A minibinder against an HxlR family transcriptional regulator

This site posed the problem of gripping a helical surface rich in alanine, whose methyl groups offer little to hold, while also accommodating the charged and aromatic side chains on either side of it. The target was a DNA-binding HxlR family transcriptional regulator from Actinomycetes, and the starting binder was a 69-residue design built around two helices.

Target sequence: MRAQTEKAVREWQHTCAAEIAATVLAGAWKPVIMHELREAGVLRFRELARRTGGLSERGLTRQLRELEEDGLVARQVYPQVPPKVEYRLTEVGEEAQEVLDVMARWGRGYAARFGPGEPS

Starting binder sequence: DDGLTDPERLAELEREEEELLRRLAEARERAIAGEEGAKEENRRLVVRFFFVFFAEMPLVSRIARAARQ

Here is the predicted structure of the unmutated complex.
């Protein structure tokens, strides 16, 4: 875990558990990175960079490091020449993505019920 | 009042997000110290964080889509 995540996890009972989620998910590009990894299953850095256009390679490296440190992304290095490096979501990362999916599903249901063109 | 491009708006929101995380951690420290109201302040800051977080999502989506063609 990142140091700030570890502190939130240790101390959340003095505040609230939602603070942990805020700490872990902070970073505007993390939802897109996790979404692309979920869609593809496994991606190399360059493949992920193509899917996250607009984020610099330095920024992508930083976001992946944070996600790996917090246990949402796994980085696998295959000891060959040249080395192959792959990224994928962990089980914890899949769970975090599912929280966002639930919100989207609820929003679509709300729109179907109350949106334009609803039957009465 | 807008006049900002999507990347400029995103950068503004990212700065706000970072400041909110700093204030969250500070409010937690004050709650641990037993300061009255710190717990409630932390909760309000969490709500503001998620407001910013969700405001970032469509901007990131548009920026990524535009860059991909």
């Amino acid at each position: 875990m990142r140091a700030q995540t570890e502190k939130a996890v240790r101390e959340w009972q003095h505040t609230c558990a939602a603070e942990i989620a805020a700490t872990v998910l902070a970073g505007a590009w993390k939802p897109v990175i996790m979404h692309e990894l979920r869609e593809a299953g496994v991606l190399r850095f360059r493949e992920l960079a193509r899917r996250t256009g607009g984020l610099s390679e330095r920024g992508l490296t930083r976001q992946l490091r944070e996600l790996e440190e917090d246990g949402l992304v796994a980085r696998q290095v295959y000891p060959q020449v040249p080395p192959k490096v792959e990224y994928r979501l962990t089980e914890v990362g899949e769970e975090a993505q599912e929280v966002l999916d639930v919100m989207a599903r609820w929003g679509r249901g709300y729109a179907a019920r109350f949106g334009p063109g609803e039957p009465s | 009042d807008d006049g900002l491009t999507d990347p400029e708006r995103l950068a503004e929101l990212e700065r706000e997000e970072e400041e909110l995380l700093r204030r969250l951690a500070e409010a937690r420290e004050r709650a641990i110290a037993g300061e009255e109201g710190a717990k409630e302040e932390n909760r309000r800051l969490v709500v503001r964080f998620f407001f910013v977080f969700f405001a970032e999502m469509p901007l990131v989506s548009r920026i990524a889509r535009a860059a991909r063609q």

All structures, and all verdicts on whether binding rose, fell or held steady, came from computation and not from experiment. Mutations were made only in the binder, and each variant was built on and compared with the template, the best design up to that point.

1. P7E replaced a proline near the start of the binder's first helix that had no persistent contact with the target. The mutation was predicted to be beneficial, and the variant became the template. Glu7 made no lasting contact either. Elsewhere, binder Arg28 left target Ala8, and binder Glu29 lost its salt bridge to target Lys7. These changes did not explain the gain.

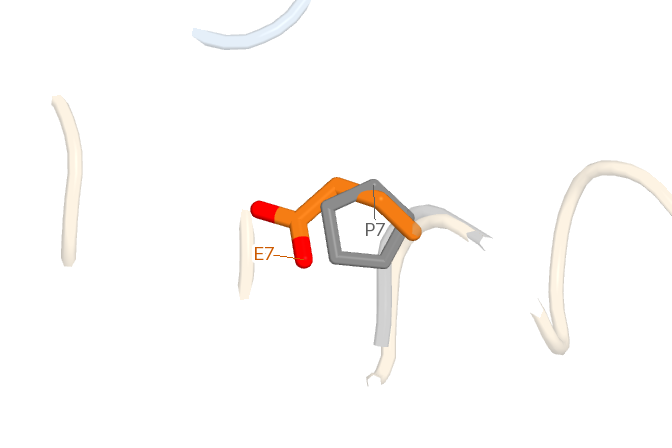
The P7E site, with no target residue near enough to draw; close-ups show the old side chain in gray, the new one in orange and target residues in blue. Each close-up shows one of several predicted models, with close polar atoms joined by dashes; the text counts only contacts that most of the models share.

2. I63T put a smaller, polar side chain in the second helix, where Ile63 had rested against target Trp29. It was expected to reduce affinity sharply. Thr63 still met Trp29 and also reached target Gly54, while binder Leu21 gained target Ala22 and the bridge from binder Glu29 to target Lys7 returned. The added contacts did not compensate, probably because threonine offers the indole ring less hydrocarbon surface than isoleucine does.

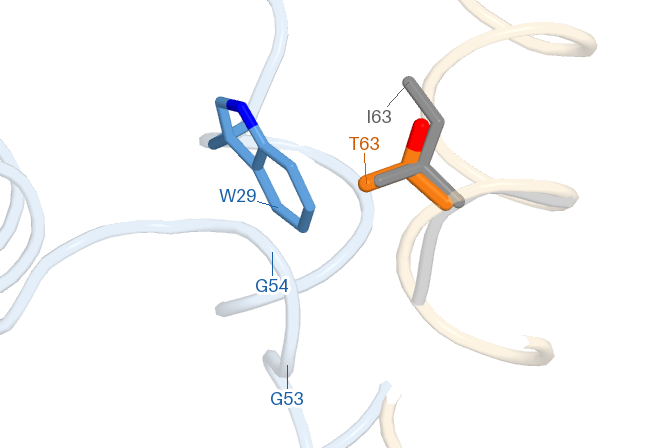
I63T beside target Trp29, Gly53 and Gly54.

3. L24I moved the branch point of a first-helix side chain that had only grazed target Glu19 and Ala22. The change was predicted to stabilize the complex and was carried forward. Ile24 settled against target Glu19. Since the two isomers match in size and are similarly nonpolar, a better fit of shape was the likely cause.

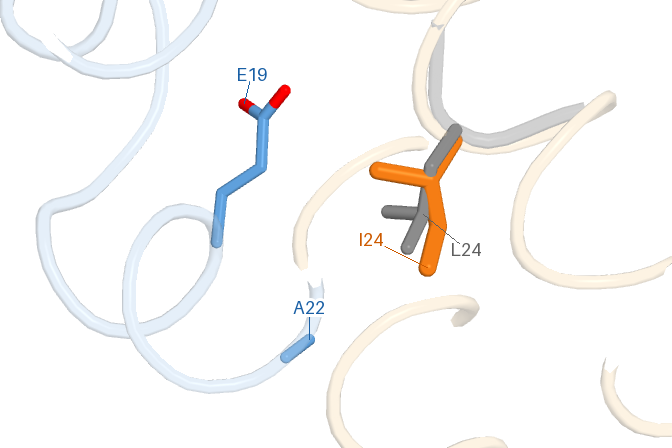
L24I with target Glu19 and Ala22.

4. E17Q, R28L and I32N altered the first helix together. Glu17 had touched target Ala26 and hydrogen-bonded to the backbone of target Gly27. Arg28 had formed salt bridges with target Glu11 and Glu19 while lying along target Lys7 and Thr15, and Ile32 had met target Glu11 and His14. The combination was predicted to be strongly deleterious, and the binder could not be placed reliably. Removing a positive charge from between the target's glutamates was a plausible cause, though no mutation was tested separately.

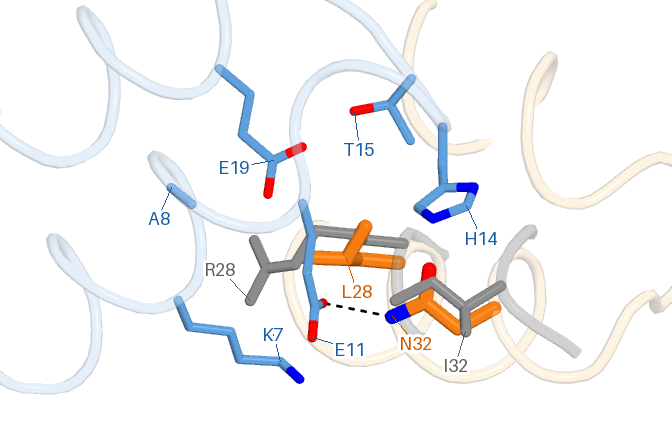
R28L and I32N near target Lys7, Glu11, His14, Thr15 and Glu19.

5. L21F introduced an aromatic ring where Leu21, in the first helix, had contacted target Ala26. Affinity was expected to fall, so leucine stayed. Phe21 spread over target Ala22, Thr23 and Ala26, while binder Arg28 lost contact with target Lys7. The larger ring may have crowded a closely fitted stretch and disturbed the seating of the helix.

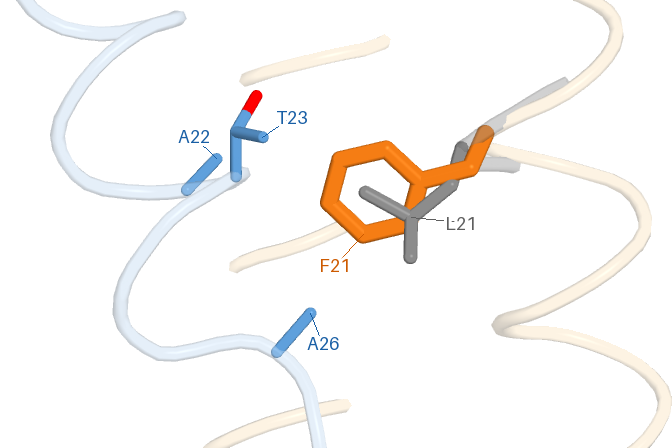
L21F against target Ala22, Thr23 and Ala26.

6. E56D removed one methylene from a second-helix glutamate that had leaned on target Ala28. This was predicted to destabilize the complex severely. Asp56 still touched Ala28; binder Glu17 lost its packing against target Ala26, and binder Leu21 gained target Ala22. The contacts hardly accounted for so large a loss. Aspartate's poorer helix propensity, or a charge held nearer the nonpolar surface, might have contributed.

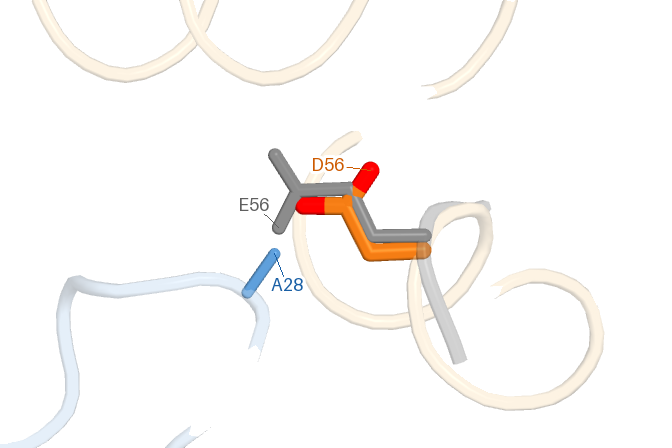
E56D next to target Ala28.

7. F50R exchanged a second-helix phenylalanine, which had covered target Ala21 and Ala22, for arginine. A large reduction in affinity was predicted, and no dependable binding arrangement emerged. Alanine methyl groups suit an aromatic ring but cannot compensate for burying a charge, which probably made this patch a poor home for a guanidinium group.

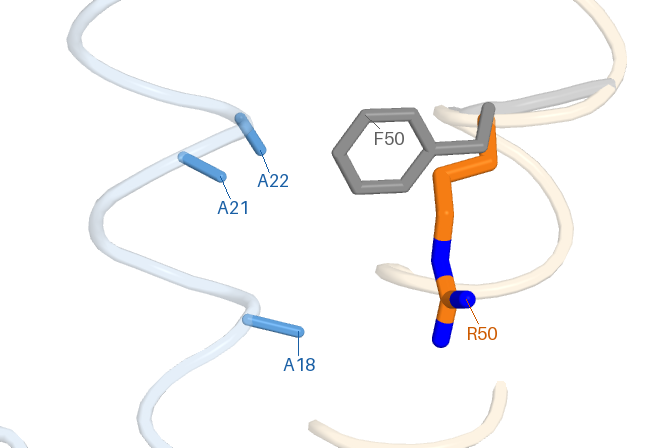
F50R laid onto the earlier design's pose, with target Ala18, Ala21 and Ala22.

8. R28Q, N42M and A64W changed both helices. Arg28 had paired with target Glu11 and Glu19, Asn42 had touched target Thr15 and hydrogen-bonded to the same Glu19, and Ala64 had sat against target Trp29. The set was predicted to be highly deleterious and left the binder's position uncertain. Target Glu19 may have been deprived of its polar partners, or the new tryptophan may have collided with Trp29; the variant could not distinguish these explanations.

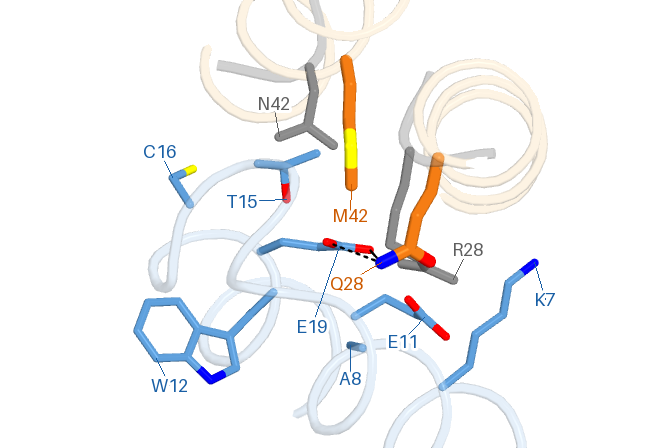
R28Q and N42M among target residues including Glu11, Thr15, Cys16 and Glu19.

9. I32E, N42R and F53L were made together. Ile32 had lain against target Glu11 and His14, Asn42 against target Thr15 and Glu19, and Phe53 among target Leu25, Pro31 and Leu100. The mutations were expected to reduce affinity greatly, and the modelled complex was too uncertain to show new contacts. A carboxylate beside Glu11, extra bulk at binder position 42 and poorer filling of the hydrophobic patch were all possible causes.

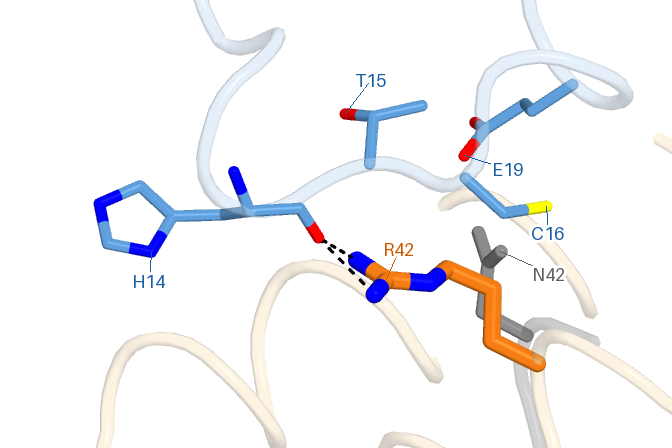
N42R with target His14, Thr15, Cys16 and Glu19.

10. R28G, M57S and I63V each shortened a side chain. Arg28 had bridged target Glu11 and Glu19, Met57 had touched target Pro31, and Ile63 had met target Trp29. Marked destabilization of the complex was predicted. The binder shifted on the target: Gly28 only brushed target Thr15, Ser57 and Val63 held no steady contacts, and binder Arg68 lost a hydrogen bond to the backbone of target Arg51. Stripping support from widely separated points probably loosened the whole interface.

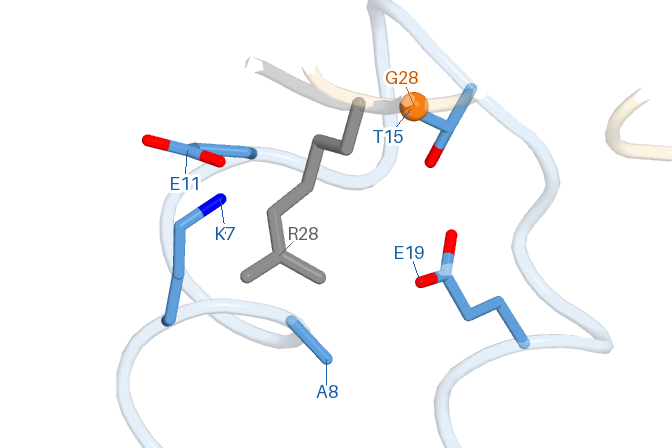
R28G with target Lys7, Ala8, Glu11, Thr15 and Glu19.

11. E29Q, R43E and V47A came next. Glu29, in the first helix, had sat near the like charge of target Glu11, whereas Arg43 and Val47, in the second, had no regular target partners. The combination was expected to enhance affinity, and all three mutations entered the template. Gln29 hydrogen-bonded to target Glu11, Glu43 rested on target Cys16, and Ala47 stayed out of contact. Binder Lys39 gained a hydrogen bond to the backbone of target Thr15, while binder Arg28 left target Lys7. Turning a repulsion into a hydrogen bond was an appealing explanation, but its share of the gain was not isolated.

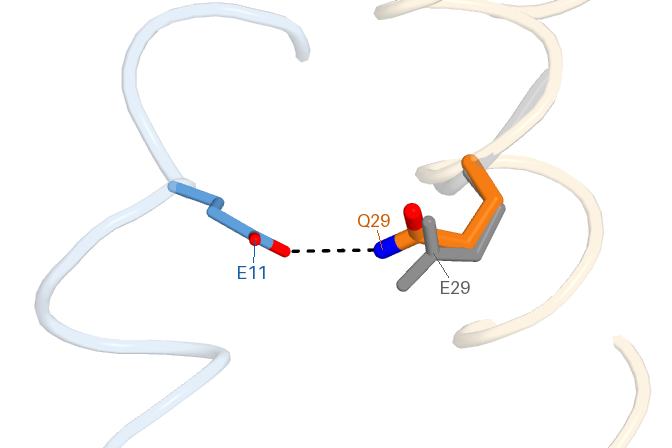
E29Q beside target Glu11.

12. Q29R, N42L and F49Q replaced the amides that had hydrogen-bonded to target Glu11 and Glu19, along with the ring that had covered target Ala22 and Ala26. The variant was predicted to be severely deleterious. Arg29 found no stable partner, Leu42 touched target Thr15, Cys16 and Glu19 without a hydrogen bond, and Gln49 kept only Ala22. Binder Arg28 lost its salt bridge to target Glu11 and its contact with Thr15, and binder Ile32 left target His14. Both the polar network and the cover over the alanines appeared to suffer.

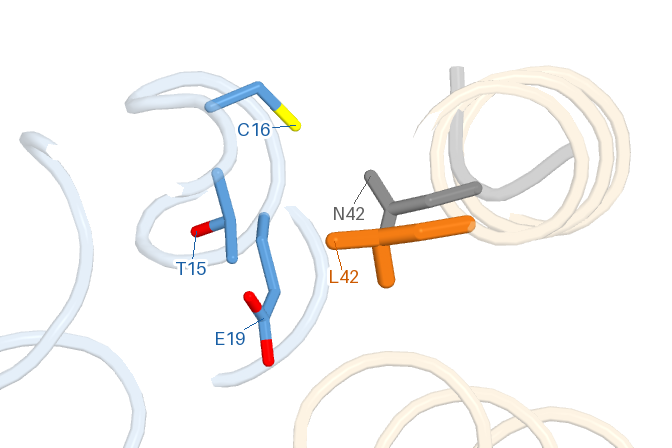
N42L with target Thr15, Cys16 and Glu19.

13. E35D, N42R and E56M changed a loop glutamate with no steady target contact, the asparagine at target Thr15 and Glu19, and the glutamate on target Ala28. Together they were predicted to destabilize the complex greatly. Asp35 remained free, and Met56 kept Ala28. Arg42 still touched Thr15 but hydrogen-bonded to the backbone of target His14 instead of to Glu19. Binder Phe50 gained target Ala18, but binder Arg28 no longer packed against target Glu11, and the recently gained contacts of binder Lys39 and Glu43 disappeared. The long arginine may have unsettled its neighbours.

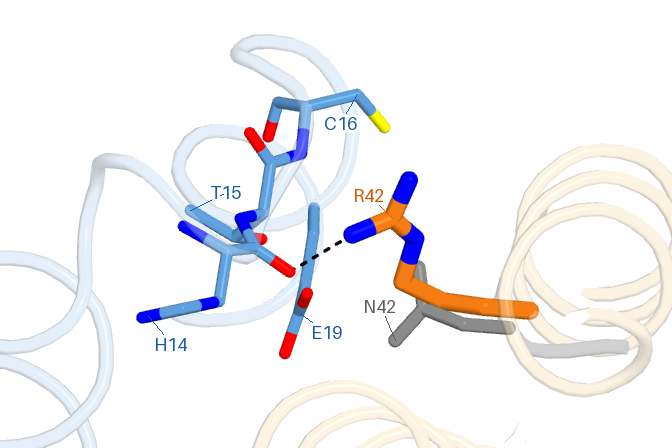
N42R near target His14, Thr15, Cys16 and Glu19.

14. E12R, N42Q and E56M again altered the contacts with target Thr15, Glu19 and Ala28, this time alongside Glu12, a first-helix residue with no consistent target partner. The variant was expected to reduce affinity. Gln42 hydrogen-bonded to Thr15 and Glu19, Met56 lay on Ala28, and Arg12 stayed unengaged. Binder Leu21 gained target Ala22, but binder Lys39 lost its hydrogen bond to the Thr15 backbone. The loss was smaller than in the preceding variant, which shared E56M, suggesting that an amide suited position 42 better than arginine, although the remaining mutation also differed.

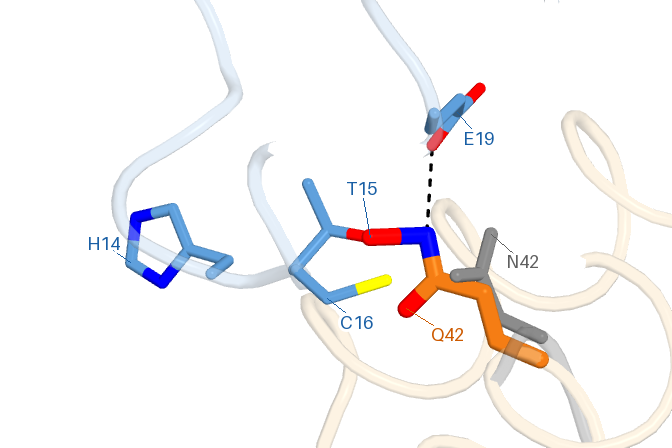
N42Q with target His14, Thr15, Cys16 and Glu19.

15. R44Q removed the charge from a second-helix arginine that had made no sustained contact with the target. The mutation was predicted to be neutral and was not adopted. Gln44 also stayed clear of the target, so exchanging one polar, helix-compatible residue for another presumably mattered little.

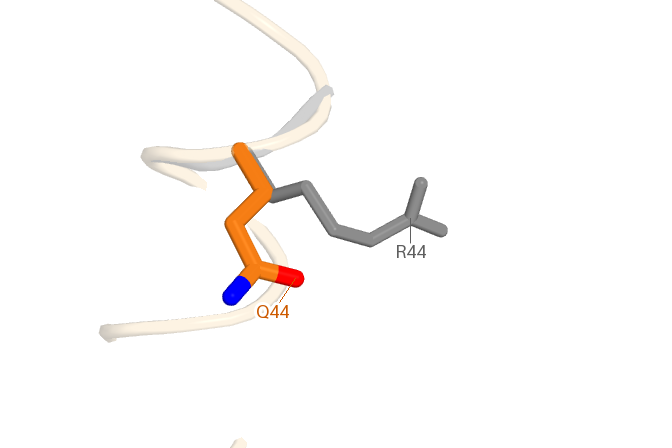
The R44Q site, with no target residue close enough to be shown.

16. E14D, R28K and A67S were all chemically conservative. Glu14 had touched target Ala28, Arg28 had paired with target Glu11 and Glu19 across Thr15, and Ala67 had rested on target Gly53. A steep drop in affinity was expected. Asp14 scarcely reached Ala28, yet Lys28 preserved the salt bridges and packing, and Ser67 stayed on Gly53. The contacts explained little of the loss. Lower helix propensity, or lysine's more limited hydrogen-bonding geometry, could have played a part.

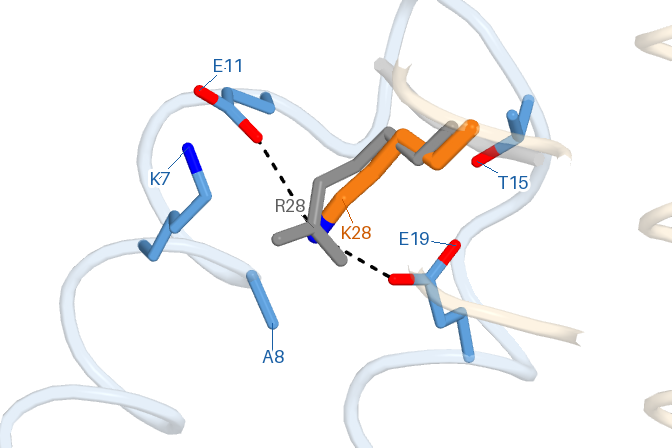
R28K with target Lys7, Ala8, Glu11, Thr15 and Glu19.

17. E18D shortened a first-helix glutamate that lacked a steady target partner. Predicted affinity was essentially unchanged, and the template kept Glu18. Asp18 formed no lasting contact either. The same substitution had been costly at binder position 56, which suggested that its effect depended on whether the side chain lay in the interface.

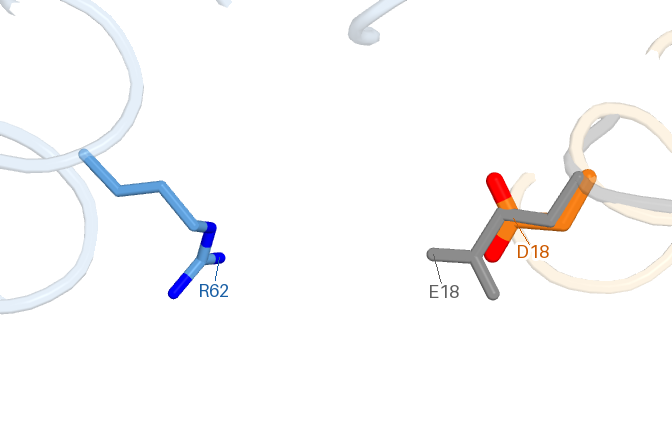
E18D with target Arg62.

18. F49T placed a small, branched residue where Phe49 had spanned target Ala22 and Ala26. It was predicted to be deleterious. Thr49 retained Ala22 but lost Ala26, as glutamine had done earlier at this position. The breadth of the ring was probably needed to cover alanines a helical turn apart.

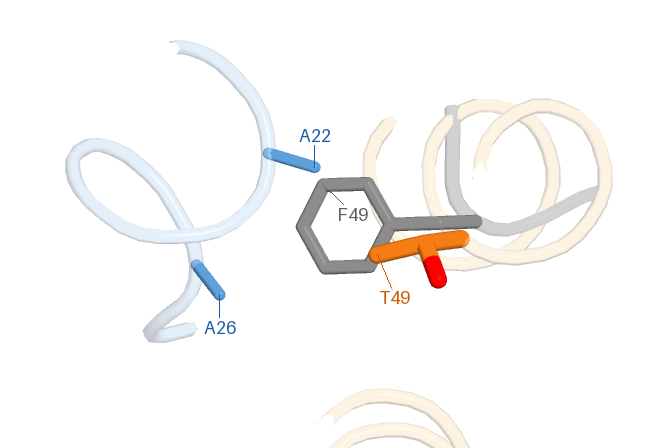
F49T against target Ala22 and Ala26.

19. F53L, V60A and S61M all lay in the second helix. Phe53 had nestled among target Leu25, Pro31 and Leu100, Val60 had met target Ala28, Trp29 and Val32, and Ser61 had no stable contact. The set was predicted to destabilize the complex strongly and was discarded. Leu53 only skimmed the target, Ala60 kept just Trp29, and binder Glu14 left Ala28. Met61 reached target His35 and binder Ala64 gained target Thr52, but binder Arg68 came near the like charge of target Arg51. New peripheral contacts apparently could not make up for thinner hydrophobic packing.

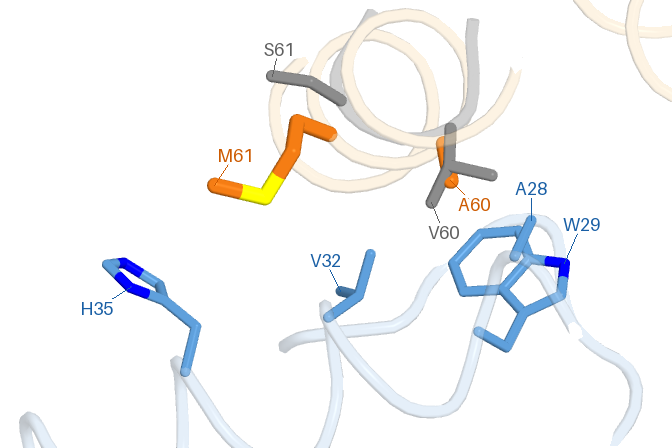
V60A and S61M with target Ala28, Trp29, Val32 and His35.

The best design overall was variant 11, which carried P7E, L24I, E29Q, R43E and V47A and was predicted to bind far better than the starting design.

Final binder sequence: DDGLTDEERLAELEREEEELLRRIAEARQRAIAGEEGAKEENERLVARFFFVFFAEMPLVSRIARAARQ

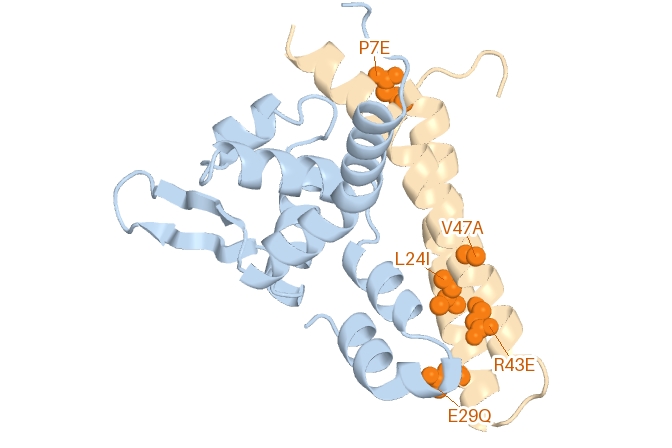
The whole final complex, with the target in pale blue, the binder in pale orange and the side chains that differ from the start as orange spheres.

The predictions favored a binder with broad nonpolar side chains at the centre of the site: Phe49 and Phe50 over target Ala21, Ala22 and Ala26, and Phe53 against target Leu25, Pro31 and Leu100. Around target Trp29, the favored design placed aliphatic Leu10, Val60, Ile63 and Ala64. Single mutations gave direct support to binder Phe49, Phe50 and Ile63, and to leucine over phenylalanine at 21, isoleucine over leucine at 24, and glutamate over aspartate at 56.

At target Glu11 and Glu19, the predictions favored positive charge and hydrogen-bond donors, supplied by binder Arg28, Gln29 and Asn42, although these positions were changed only in combination with others. They argued against putting charge on the central alanines, shrinking the hydrophobic contacts or assuming that a conservative exchange in the interface was harmless, and more tentatively against setting an acid beside target Glu11. Extra contacts alone did not raise predicted affinity; matching each patch in shape and polarity appeared to matter more.